The binder covers a mostly helical patch near the C-terminus of competence protein ComEA from Idiomarinaceae, where acidic, basic and hydrophobic side chains lie on either side of a short loop. The binder is an antibody Fv with a heavy chain (HC) and a light chain (LC). All structures and binding effects described here are computed predictions, not experimental findings.

Target sequence: MLYKTLMFASLLTPMAFTAPALAEPWQPAQAQAEAAQQAKVNINHASAEQLAHALRGVGMARAQAIIELRERLGGFTEIEQLLQVKGLGIRTLENNKDKIEL

Starting design: VH: EVQLVQSGAEVKKPGSSVKVSCKASGYTYRFNTVSWVRQAPGQGLEWMGEIVEILGIEYYAQKFQGRVTITADESTSTAYMELSSLRSEDTAVYYCARYKILDPSSTYWGQGTLVTVSS VL: NFMLTQPHSVSESPGKTVTISCTRSSGSIDDSSVQWYQQRPGSAPTTVIYRNSNRPSGVPDRFSGSIDSSSNSASLTISGLKTEDEADYYCQSYEDSTSAGVFGGGTKLTVL

Modelled complex:
């Protein structure tokens, strides 16, 4: 779990120039956490193609079934709800749990 | 602390059925798996099947497909395993185990239920 | 369908280290997580390792689990052996296609 974003007050902008090396500026870093988060897919927003590419062991048919389930539920509130997709078992969910966000 | 309490020992005749219960007391997690495992005298553990509570999704070992039915009653926090067409080879201690499906750091086991199948 | 093969028995002296192997017969040991259970005589099993290498709360850190992909096996290692560790130990994993559980045959650990 867990990615956090920090917020900062901001920023003045003169020049950037002389300051190439220094300071630039700055912004709130989302940091973080994030680079790695690229691997995650939001199951409430992703297309079937995105799901099939992101989730190991999930092809297009199963990805489409995930979309259909999403529509029936009005959105997912727990990743365990994916077990209602035929052919998506506990092991498939376990192997992909770190790639899924809501 | 969760405790799993199973129903008492049973003596059954060949061809009959047995239904063993497994009641959880204490805190109930939303998505739990209740697994059933048996152990014949002097033998190792044998996985029979499991159910995902709340969702009612069942998984069975092929050996028991068609003879075993696993159910759960969320209102009483009790899971059941029913084994039909009993034979003497079904004599065993039957255990339930309960854990969260994505975080089994806390797995709880029942005390076991001896089922003896004899004529 | 695969089997998990464990040695029938192992023994070692108090204070020493023992390793119990669990070899998968077909497919990859990496396809599913491996659990380890301890069963003392007359008692229900308890979980000592889940997901290859994690310990449940209350399990001493002298219990550790590992996976060796090259030998297609998992191992339970118990260091600083105590007489109370004398028990049967089972590995367990899942069949990919059916999600059915599979137990190893069990290993009797004797602490002499």
């Amino acid at each position: 779990m867990l990615y956090k974003t920090l917020m900062f007050a901001s920023l003045l902008t003169p020049m950037a120039f002389t300051a190439p090396a220094l300071a630039e500026p700055w912004q709130p870093a989302q940091a973080q956490a994030e680079a790695a988060q690229q691997a995650k897919v939001n199951i409430n927003h992703a297309s079937a193609e995105q799901l099939a590419h992101a989730l190991r062991g999930v092809g297009m048919a199963r990805a489409q079934a995930i979309i259909e389930l999403r529509e029936r539920l009005g959105g997912f509130t727990e990743i365990e709800q994916l077990l209602q997709v035929k052919g998506l078992g506990i092991r498939t969910l376990e192997n992909n749990k770190d790639k899924i966000e809501l | 602390e969760v405790q799993l309490v199973q129903s008492g020992a049973e003596v059954k005749k060949p061809g009959s059925s047995v239904k063993v219960s497994c009641k959880a007391s204490g805190y109930t997690y939303r998505f739990n798996t209740v697994s059933w495992v048996r152990q014949a005298p002097g033998q190792g553990l044998e996985w029979m099947g499991e159910i995902v509570e709340i969702l009612g999704i069942e998984y069975y070992a092929q050996k028991f497909q068609g003879r075993v039915t696993i159910t759960a009653d969320e209102s009483t926090s009790t899971a059941y395993m029913e084994l039909s067409s009993l034979r003497s080879e079904d004599t065993a201690v039957y255990y339930c185990a309960r854990y969260k499906i994505l975080d089994p750091s806390s797995t709880y086991w029942g005390q076991g239920t001896l089922v003896t199948v004899s004529s | 369908n695969f089997m998990l093969t464990q040695p029938h028995s192992v023994s070692e002296s108090p204070g020493k280290t023992v390793t119990i192997s669990c070899t998968r017969s077909s497919g990859s040991i990496d396809d599913s997580s491996v659990q380890w259970y301890q069963q003392r005589p007359g008692s229900a099993p308890t979980t000592v390792i889940y997901r290859n290498s994690n310990r449940p709360s209350g399990v001493p850190d002298r219990f550790s689990g590992s996976i060796d992909s090259s030998s297609n096996s998992a191992s339970l290692t118990i260091s600083g052996l105590k007489t109370e560790d004398e028990a049967d130990y089972y590995c367990q994993s899942y069949e990919d296609s059916t999600s059915a559980g599979v137990f190893g045959g069990g290993t009797k650990l004797t602490v002499l």

Residues are numbered sequentially along each chain, without an antibody numbering scheme. Binder residues always carry HC or LC, and all others belong to the target. Each mutant is made from and compared with the incumbent, the best design so far.

## Mutant 1: HC F31G, LC S32M

HC F31G with LC S32M pushes predicted binding downward. In the starting design, HC F31 rests against target E78 and E80, and LC S32 against R91. The mutant cannot be placed reliably on the target, so its contacts are unknown. Losing the aromatic ring is a plausible cost, but the bulkier methionine could also matter.

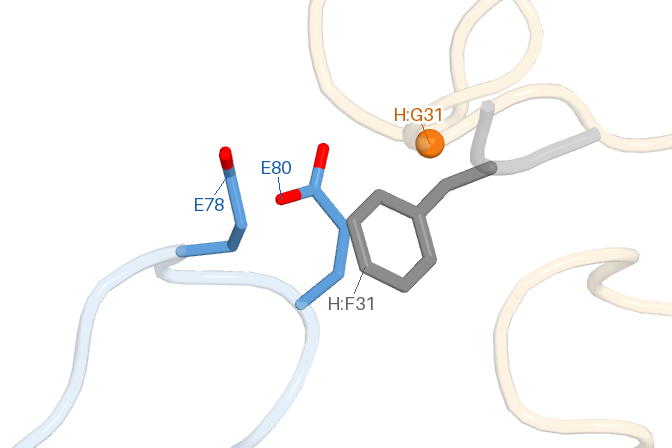
HC F31G near target E78 and E80, with the old side chain gray, the new one orange and target residues blue. The close-ups each come from a single predicted structure, whose polar contacts are dashed; the text follows the consensus of the predictions, so the two can differ.

## Mutant 2: HC T33F, HC I57Q

Within the binder, HC T33F and HC I57Q together decrease predicted affinity. Beforehand, HC T33 grazes target I90, and HC I57 lies against L83 and Q84. No dependable model of the new complex emerges. Phenylalanine may crowd a small space, or glutamine may be a poor partner for the hydrophobic L83.

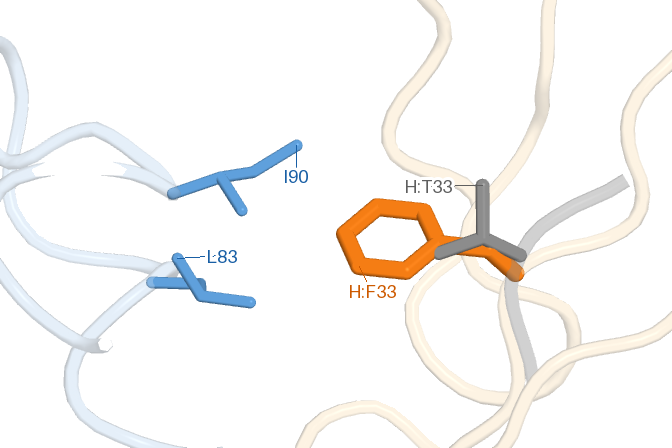
HC T33F beside target L83 and I90.

## Mutant 3: HC L102V

On this prediction, HC L102V would leave binding about the same. The leucine contacts target I79, E80, L93 and K97, and the shorter valine keeps all but E80. HC I57 also loses touch with Q84. Either side chain seems sufficient to cover the hydrophobic I79 and L93, and the incumbent stays.

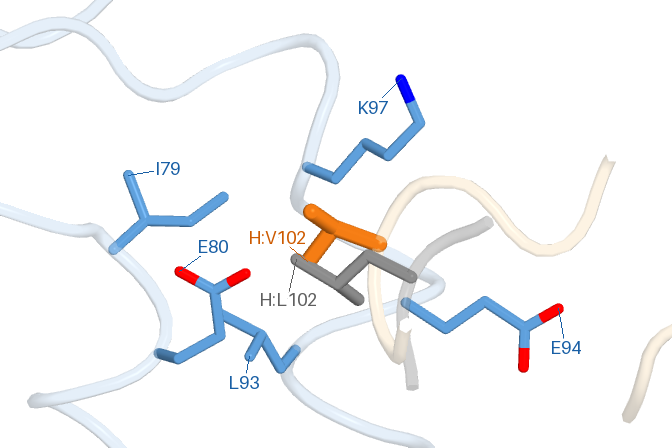
HC L102V among target I79, E80, L93, E94 and K97.

## Mutant 4: HC L55S, HC I101N

With HC L55S and HC I101N, the Fv is expected to bind much as before. The serine keeps target L83 but loses Q84, while the asparagine settles against E80, L83 and I90, which isoleucine only brushes.

Elsewhere, HC I54 reaches L83 and Q84, and HC Y99 hydrogen-bonds to R91. However, HC V52 and HC I57 leave L83, and HC R30 loses its salt bridge to E78. Gains and losses may cancel, and the starting design remains the incumbent.

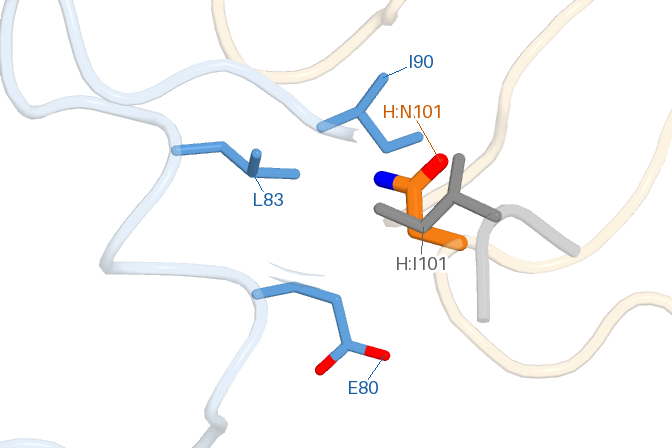
HC I101N with target E80, L83 and I90.

## Mutant 5: HC F31Y, LC S99D

With HC F31Y and LC S99D, the complex is predicted to form far more readily. The tyrosine keeps the ring's contacts with target E78 and E80 and adds a hydrogen bond to E78. Where LC S99 only skims the target, the aspartate sits against G89 and R91, hydrogen-bonds to the backbone of I90 and R91, and forms a salt bridge with R91.

A carboxylate suits this spot because it can accept bonds from backbone amides while pairing with arginine. That may explain much of the gain, although neither change is tested alone. Both carry forward into the new incumbent.

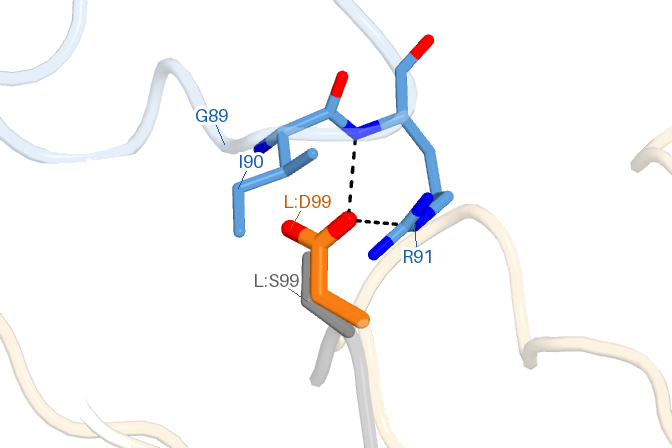
LC S99D beside target G89, I90 and R91.

## Mutant 6: LC D96N

The LC D96N change is roughly neutral for predicted binding. The aspartate leans on target R91, whereas asparagine makes only glancing contact with R91 and N95. This particular negative charge appears dispensable, perhaps because LC D99 and HC E50 already pair with R91. The incumbent stands.

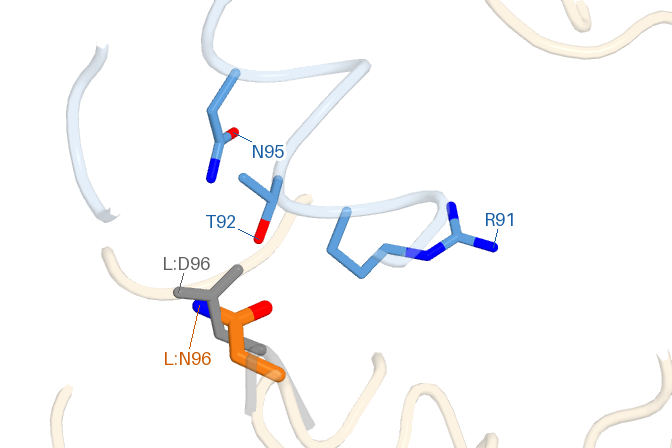
LC D96N near target R91, T92 and N95.

## Mutant 7: LC R51Q, LC D96Y

LC R51Q with LC D96Y hardly moves predicted binding. Glutamine trades a salt bridge with target E94 for a hydrogen bond, and removes a positive charge from beside the positive K97. Tyrosine keeps the R91 contact and adds packing and a hydrogen bond with T92. The new contacts bring no net benefit, and neither change is kept.

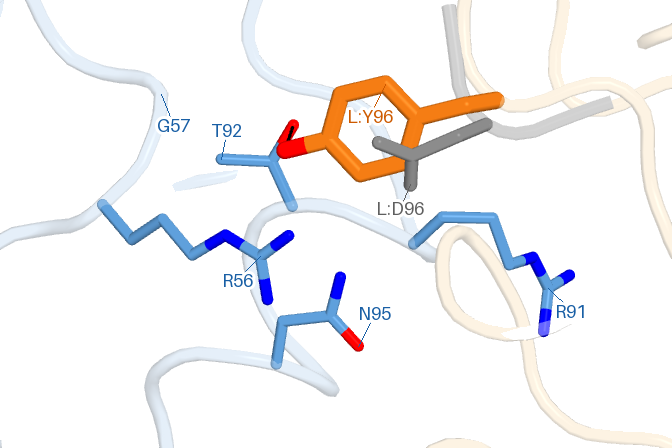
LC D96Y with target R91, T92 and N95.

## Mutant 8: HC Y29F, HC Y31I, HC V52I

Together, HC Y29F, HC Y31I and HC V52I decrease the binder's computed affinity. Neither ring at HC 29 holds a steady contact. HC I31 touches target E78, E80 and Q81 but lacks the tyrosine's hydrogen bond, and HC I52 gives up valine's contact with I90 to graze L83.

HC K100 gains salt bridges to E78 and E80, while R91 loses both HC E50 and LC Y94. The cost could come from the missing ring at HC 31 or the looser hold on R91.

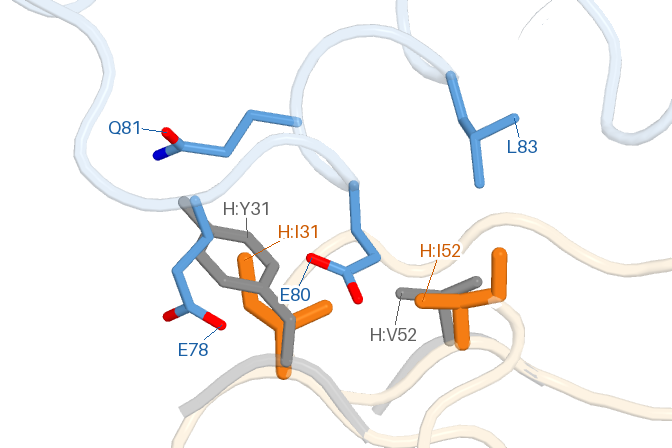
HC Y31I and HC V52I near target E78, E80, Q81 and L83, with the old binder laid onto the new pose.

## Mutant 9: LC R51K, LC E95D

On this prediction, LC R51K and LC E95D would make little difference to binding. Lysine loses the salt bridge to target E94 and remains close to K97, while either acid at LC 95 scarcely reaches R91. The bridge seems worth little, possibly because repulsion from K97 offsets it. The incumbent is retained.

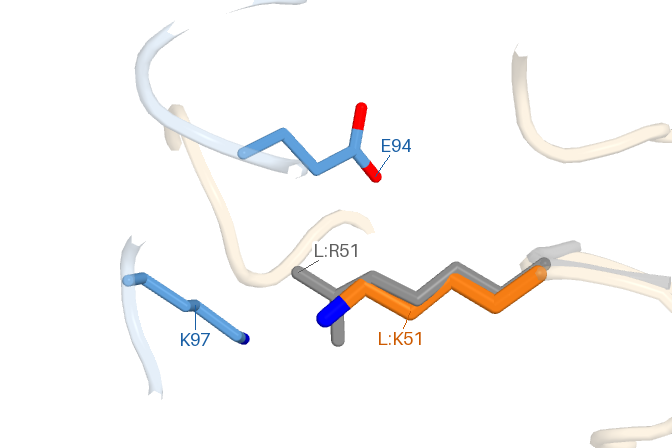
LC R51K beside target E94 and K97.

## Mutant 10: HC R30S, LC Y94R, LC D99S

HC R30S, LC Y94R and LC D99S make the modelled Fv bind far worse. HC S30 loses the salt bridge to target E78. LC S99 keeps a backbone hydrogen bond at I90 but none of the aspartate's links to R91, and the new arginine at LC 94 leaves R91 for I90 and E94.

R91 pairs with LC D31 and LC D96 and parts from HC E50. These replacement bridges apparently cannot compensate, suggesting that the placement of a charge matters as well as its sign.

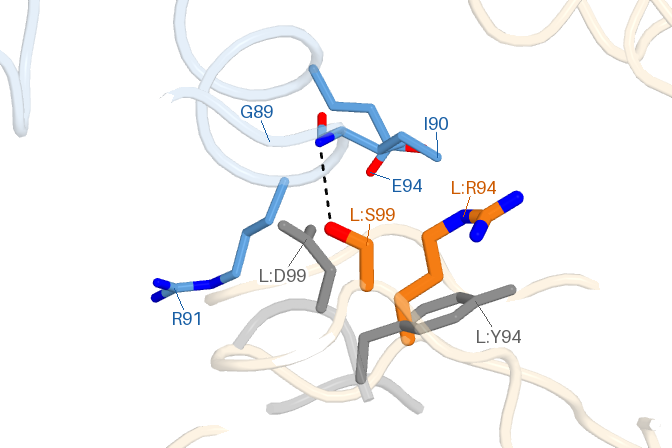
LC D99S and LC Y94R with target G89, I90, R91 and E94.

## Mutant 11: HC R30K, LC D99K

After HC R30K and LC D99K, the complex is expected to form far less readily. Both original residues make salt bridges, to target E78 and R91 respectively, and the mutant's placement is too uncertain to show what replaces them. The first change preserves charge, so the likelier culprit is the second, which puts a positive group where an acid faces R91.

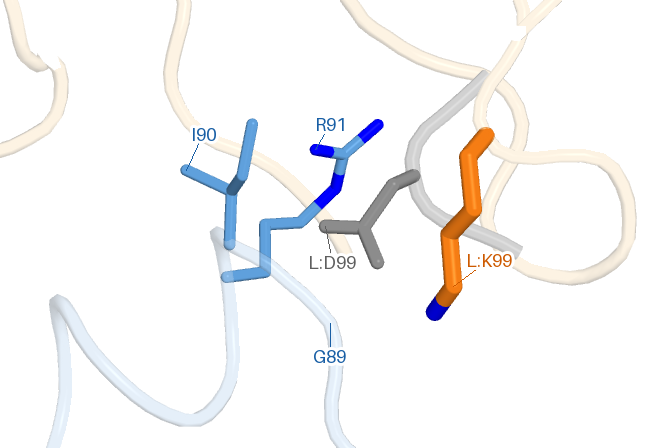
LC D99K near target G89, I90 and R91.

## Mutant 12: HC R30S, HC Y31I

The HC R30S and HC Y31I changes hurt predicted binding. Serine gives up the salt bridge to target E78, while isoleucine still contacts E78 and E80, with a backbone hydrogen bond to E78. HC K100 again bridges to both acids, and HC E50 again parts from R91. A weaker grip on E78 or R91 may be responsible. Mutant 5 remains the incumbent.

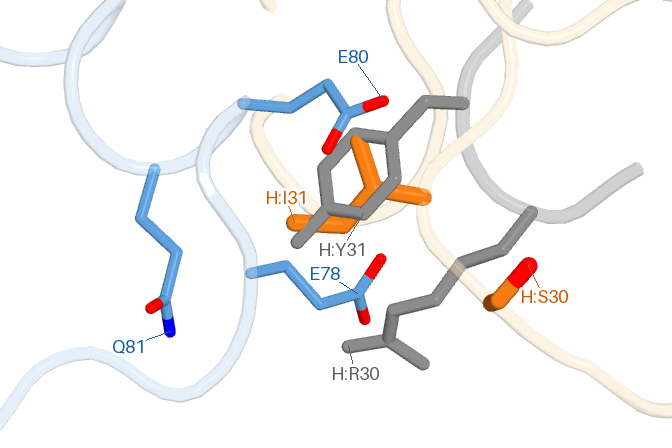
HC Y31I and HC R30S beside target E78, E80 and Q81.

## Mutant 13: HC L55Y

HC L55Y pushes predicted binding upward. Tyrosine preserves leucine's contacts with target L83 and Q84 and adds a hydrogen bond to Q84, while HC I101 closes on L83. A ring tipped with a hydroxyl seems well matched to these neighbouring hydrophobic and polar residues. This mutant becomes the incumbent.

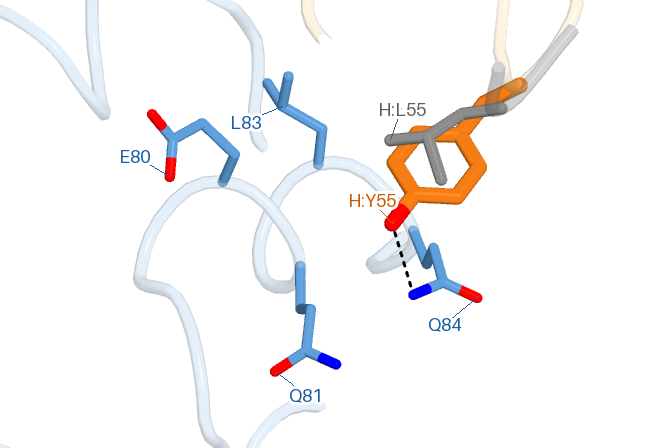
HC L55Y with target E80, Q81, L83 and Q84.

## Mutant 14: HC Y31F, HC T33A, HC E58P

Within the binder, HC Y31F, HC T33A and HC E58P jointly increase predicted affinity. Phenylalanine stays against target E78 and E80 without the hydrogen bond, alanine grazes I90 as threonine does, and HC 58 has no lasting contact in either form. Nearby, HC Y59 shifts from I90 to G89.

These contacts do not explain the gain, though it suggests that the hydroxyl at HC 31 is not essential. All three changes enter the new incumbent.

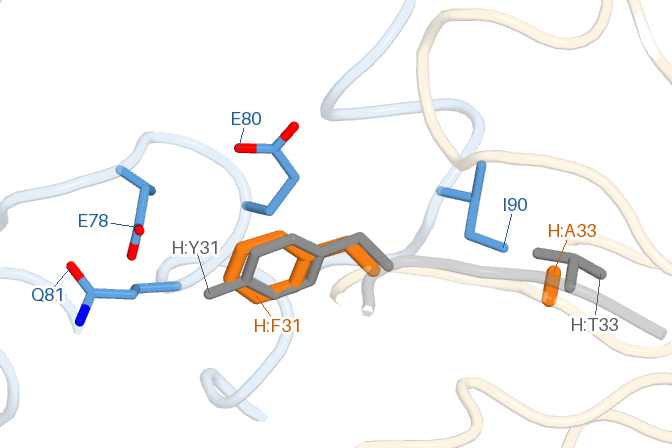
HC Y31F and HC T33A near target E78, E80, Q81 and I90.

## Mutant 15: HC F31R, LC Y94E, LC D99L

On this prediction, HC F31R, LC Y94E and LC D99L would make binding far weaker. HC R31 gains a salt bridge to target E78, but HC R30 loses its own. LC E94 touches R91 without forming a bridge, and LC L99 merely brushes G87 and G89. R91 thus loses its pairing with both LC D99 and HC E50, a likely source of the large drop.

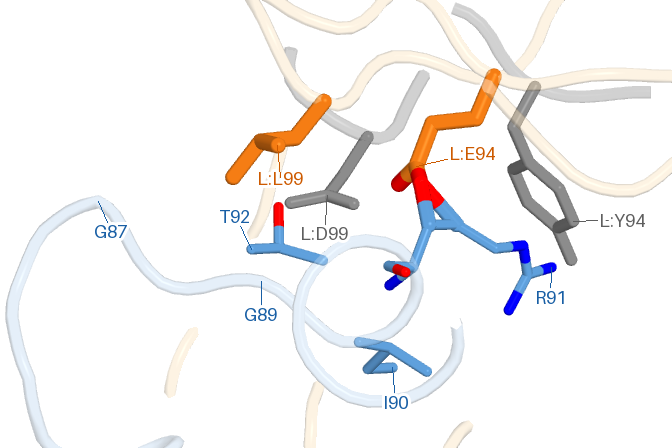
LC D99L and LC Y94E with target G87, G89, I90, R91 and T92.

## Mutant 16: HC Y55L

HC Y55L is predicted to make the Fv bind worse. Leucine still covers target L83 and Q84 but loses tyrosine's contact with Q81 and its hydrogen bond to Q84. This single reversal agrees with mutant 13 and suggests that the extra reach and polar tip are useful. The incumbent keeps its tyrosine.

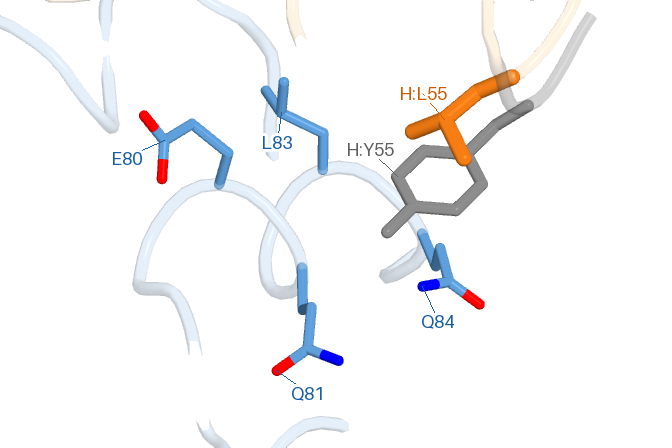
HC Y55L beside target E80, Q81, L83 and Q84.

## Mutant 17: HC R30N, LC Y94P, LC D99G

With HC R30N, LC Y94P and LC D99G, the modelled complex forms less readily. Asparagine loses hold of target E78. Proline maintains contact with R91, but glycine has no side chain to reproduce the aspartate's bonds there. HC E50 and HC Y99 also release R91, so the cost probably reflects lost polar bonds at both sites.

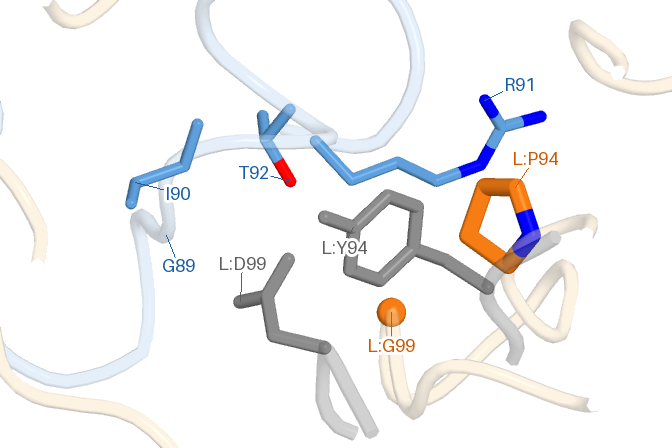
LC D99G and LC Y94P near target G89, I90, R91 and T92.

## Mutant 18: HC R30N, HC Y55L

The HC R30N and HC Y55L changes greatly hurt predicted binding. Leucine again loses target Q81 and the hydrogen bond to Q84, and asparagine forfeits the salt bridge to E78. HC E50 and HC Y99 lose their bonds to R91 too. Because HC Y55L alone does less harm in mutant 16, HC R30 appears to contribute in its own right, perhaps by steadying the wider interface. Neither change is kept.

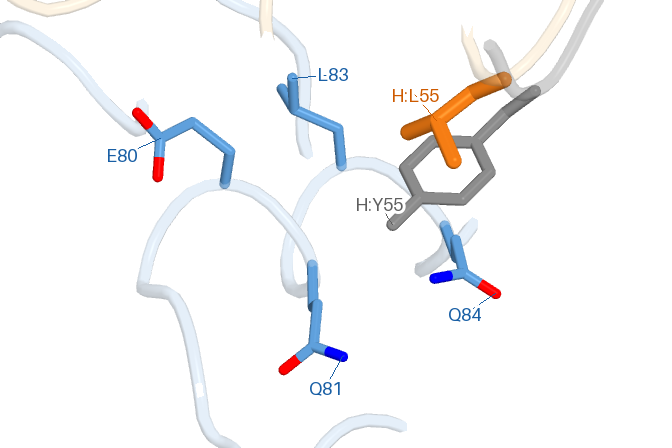
HC Y55L with target E80, Q81, L83 and Q84.

## The resulting design

Mutant 14 is the best design overall, with far better predicted binding than the start. It differs from the start by HC T33A, HC L55Y, HC E58P and LC S99D.

Final sequence: VH: EVQLVQSGAEVKKPGSSVKVSCKASGYTYRFNAVSWVRQAPGQGLEWMGEIVEIYGIPYYAQKFQGRVTITADESTSTAYMELSSLRSEDTAVYYCARYKILDPSSTYWGQGTLVTVSS VL: NFMLTQPHSVSESPGKTVTISCTRSSGSIDDSSVQWYQQRPGSAPTTVIYRNSNRPSGVPDRFSGSIDSSSNSASLTISGLKTEDEADYYCQSYEDSTDAGVFGGGTKLTVL

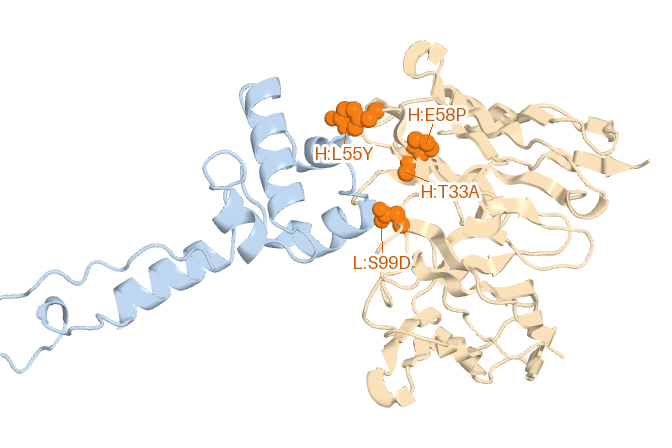
The whole final complex, with the target pale blue, the binder pale orange and side chains that differ from the start as orange spheres.

The predictions favor a binder that pairs with the charges of target E78 and R91 and covers the hydrophobic I79, L83, I90 and L93. At R91, they favor aspartate at LC 99, engaging both side chain and backbone, supported by HC E50, HC Y99 and LC Y94. Every mutant that replaces this aspartate fares worse, although each carries other changes too. At the acidic E78 and E80, they favor arginine at HC 30 beside phenylalanine or tyrosine at HC 31.

The most directly tested preference is for tyrosine over leucine at HC 55, covering L83 and hydrogen-bonding to Q84. Aliphatic side chains at HC 52, HC 101 and HC 102 supply further hydrophobic contact, though valine serves about as well as leucine at HC 102. LC 51, LC 95 and LC 96 tolerate the substitutions tried, while alanine at HC 33 and proline at HC 58 are supported only as part of a combination.

The predictions argue against putting positive charge beside R91, trading HC R30 for a short neutral residue, or giving up the rings at HC 31 and HC 55. They also favor keeping the established bonds to E78 and R91 over exchanging them for salt bridges from other binder positions.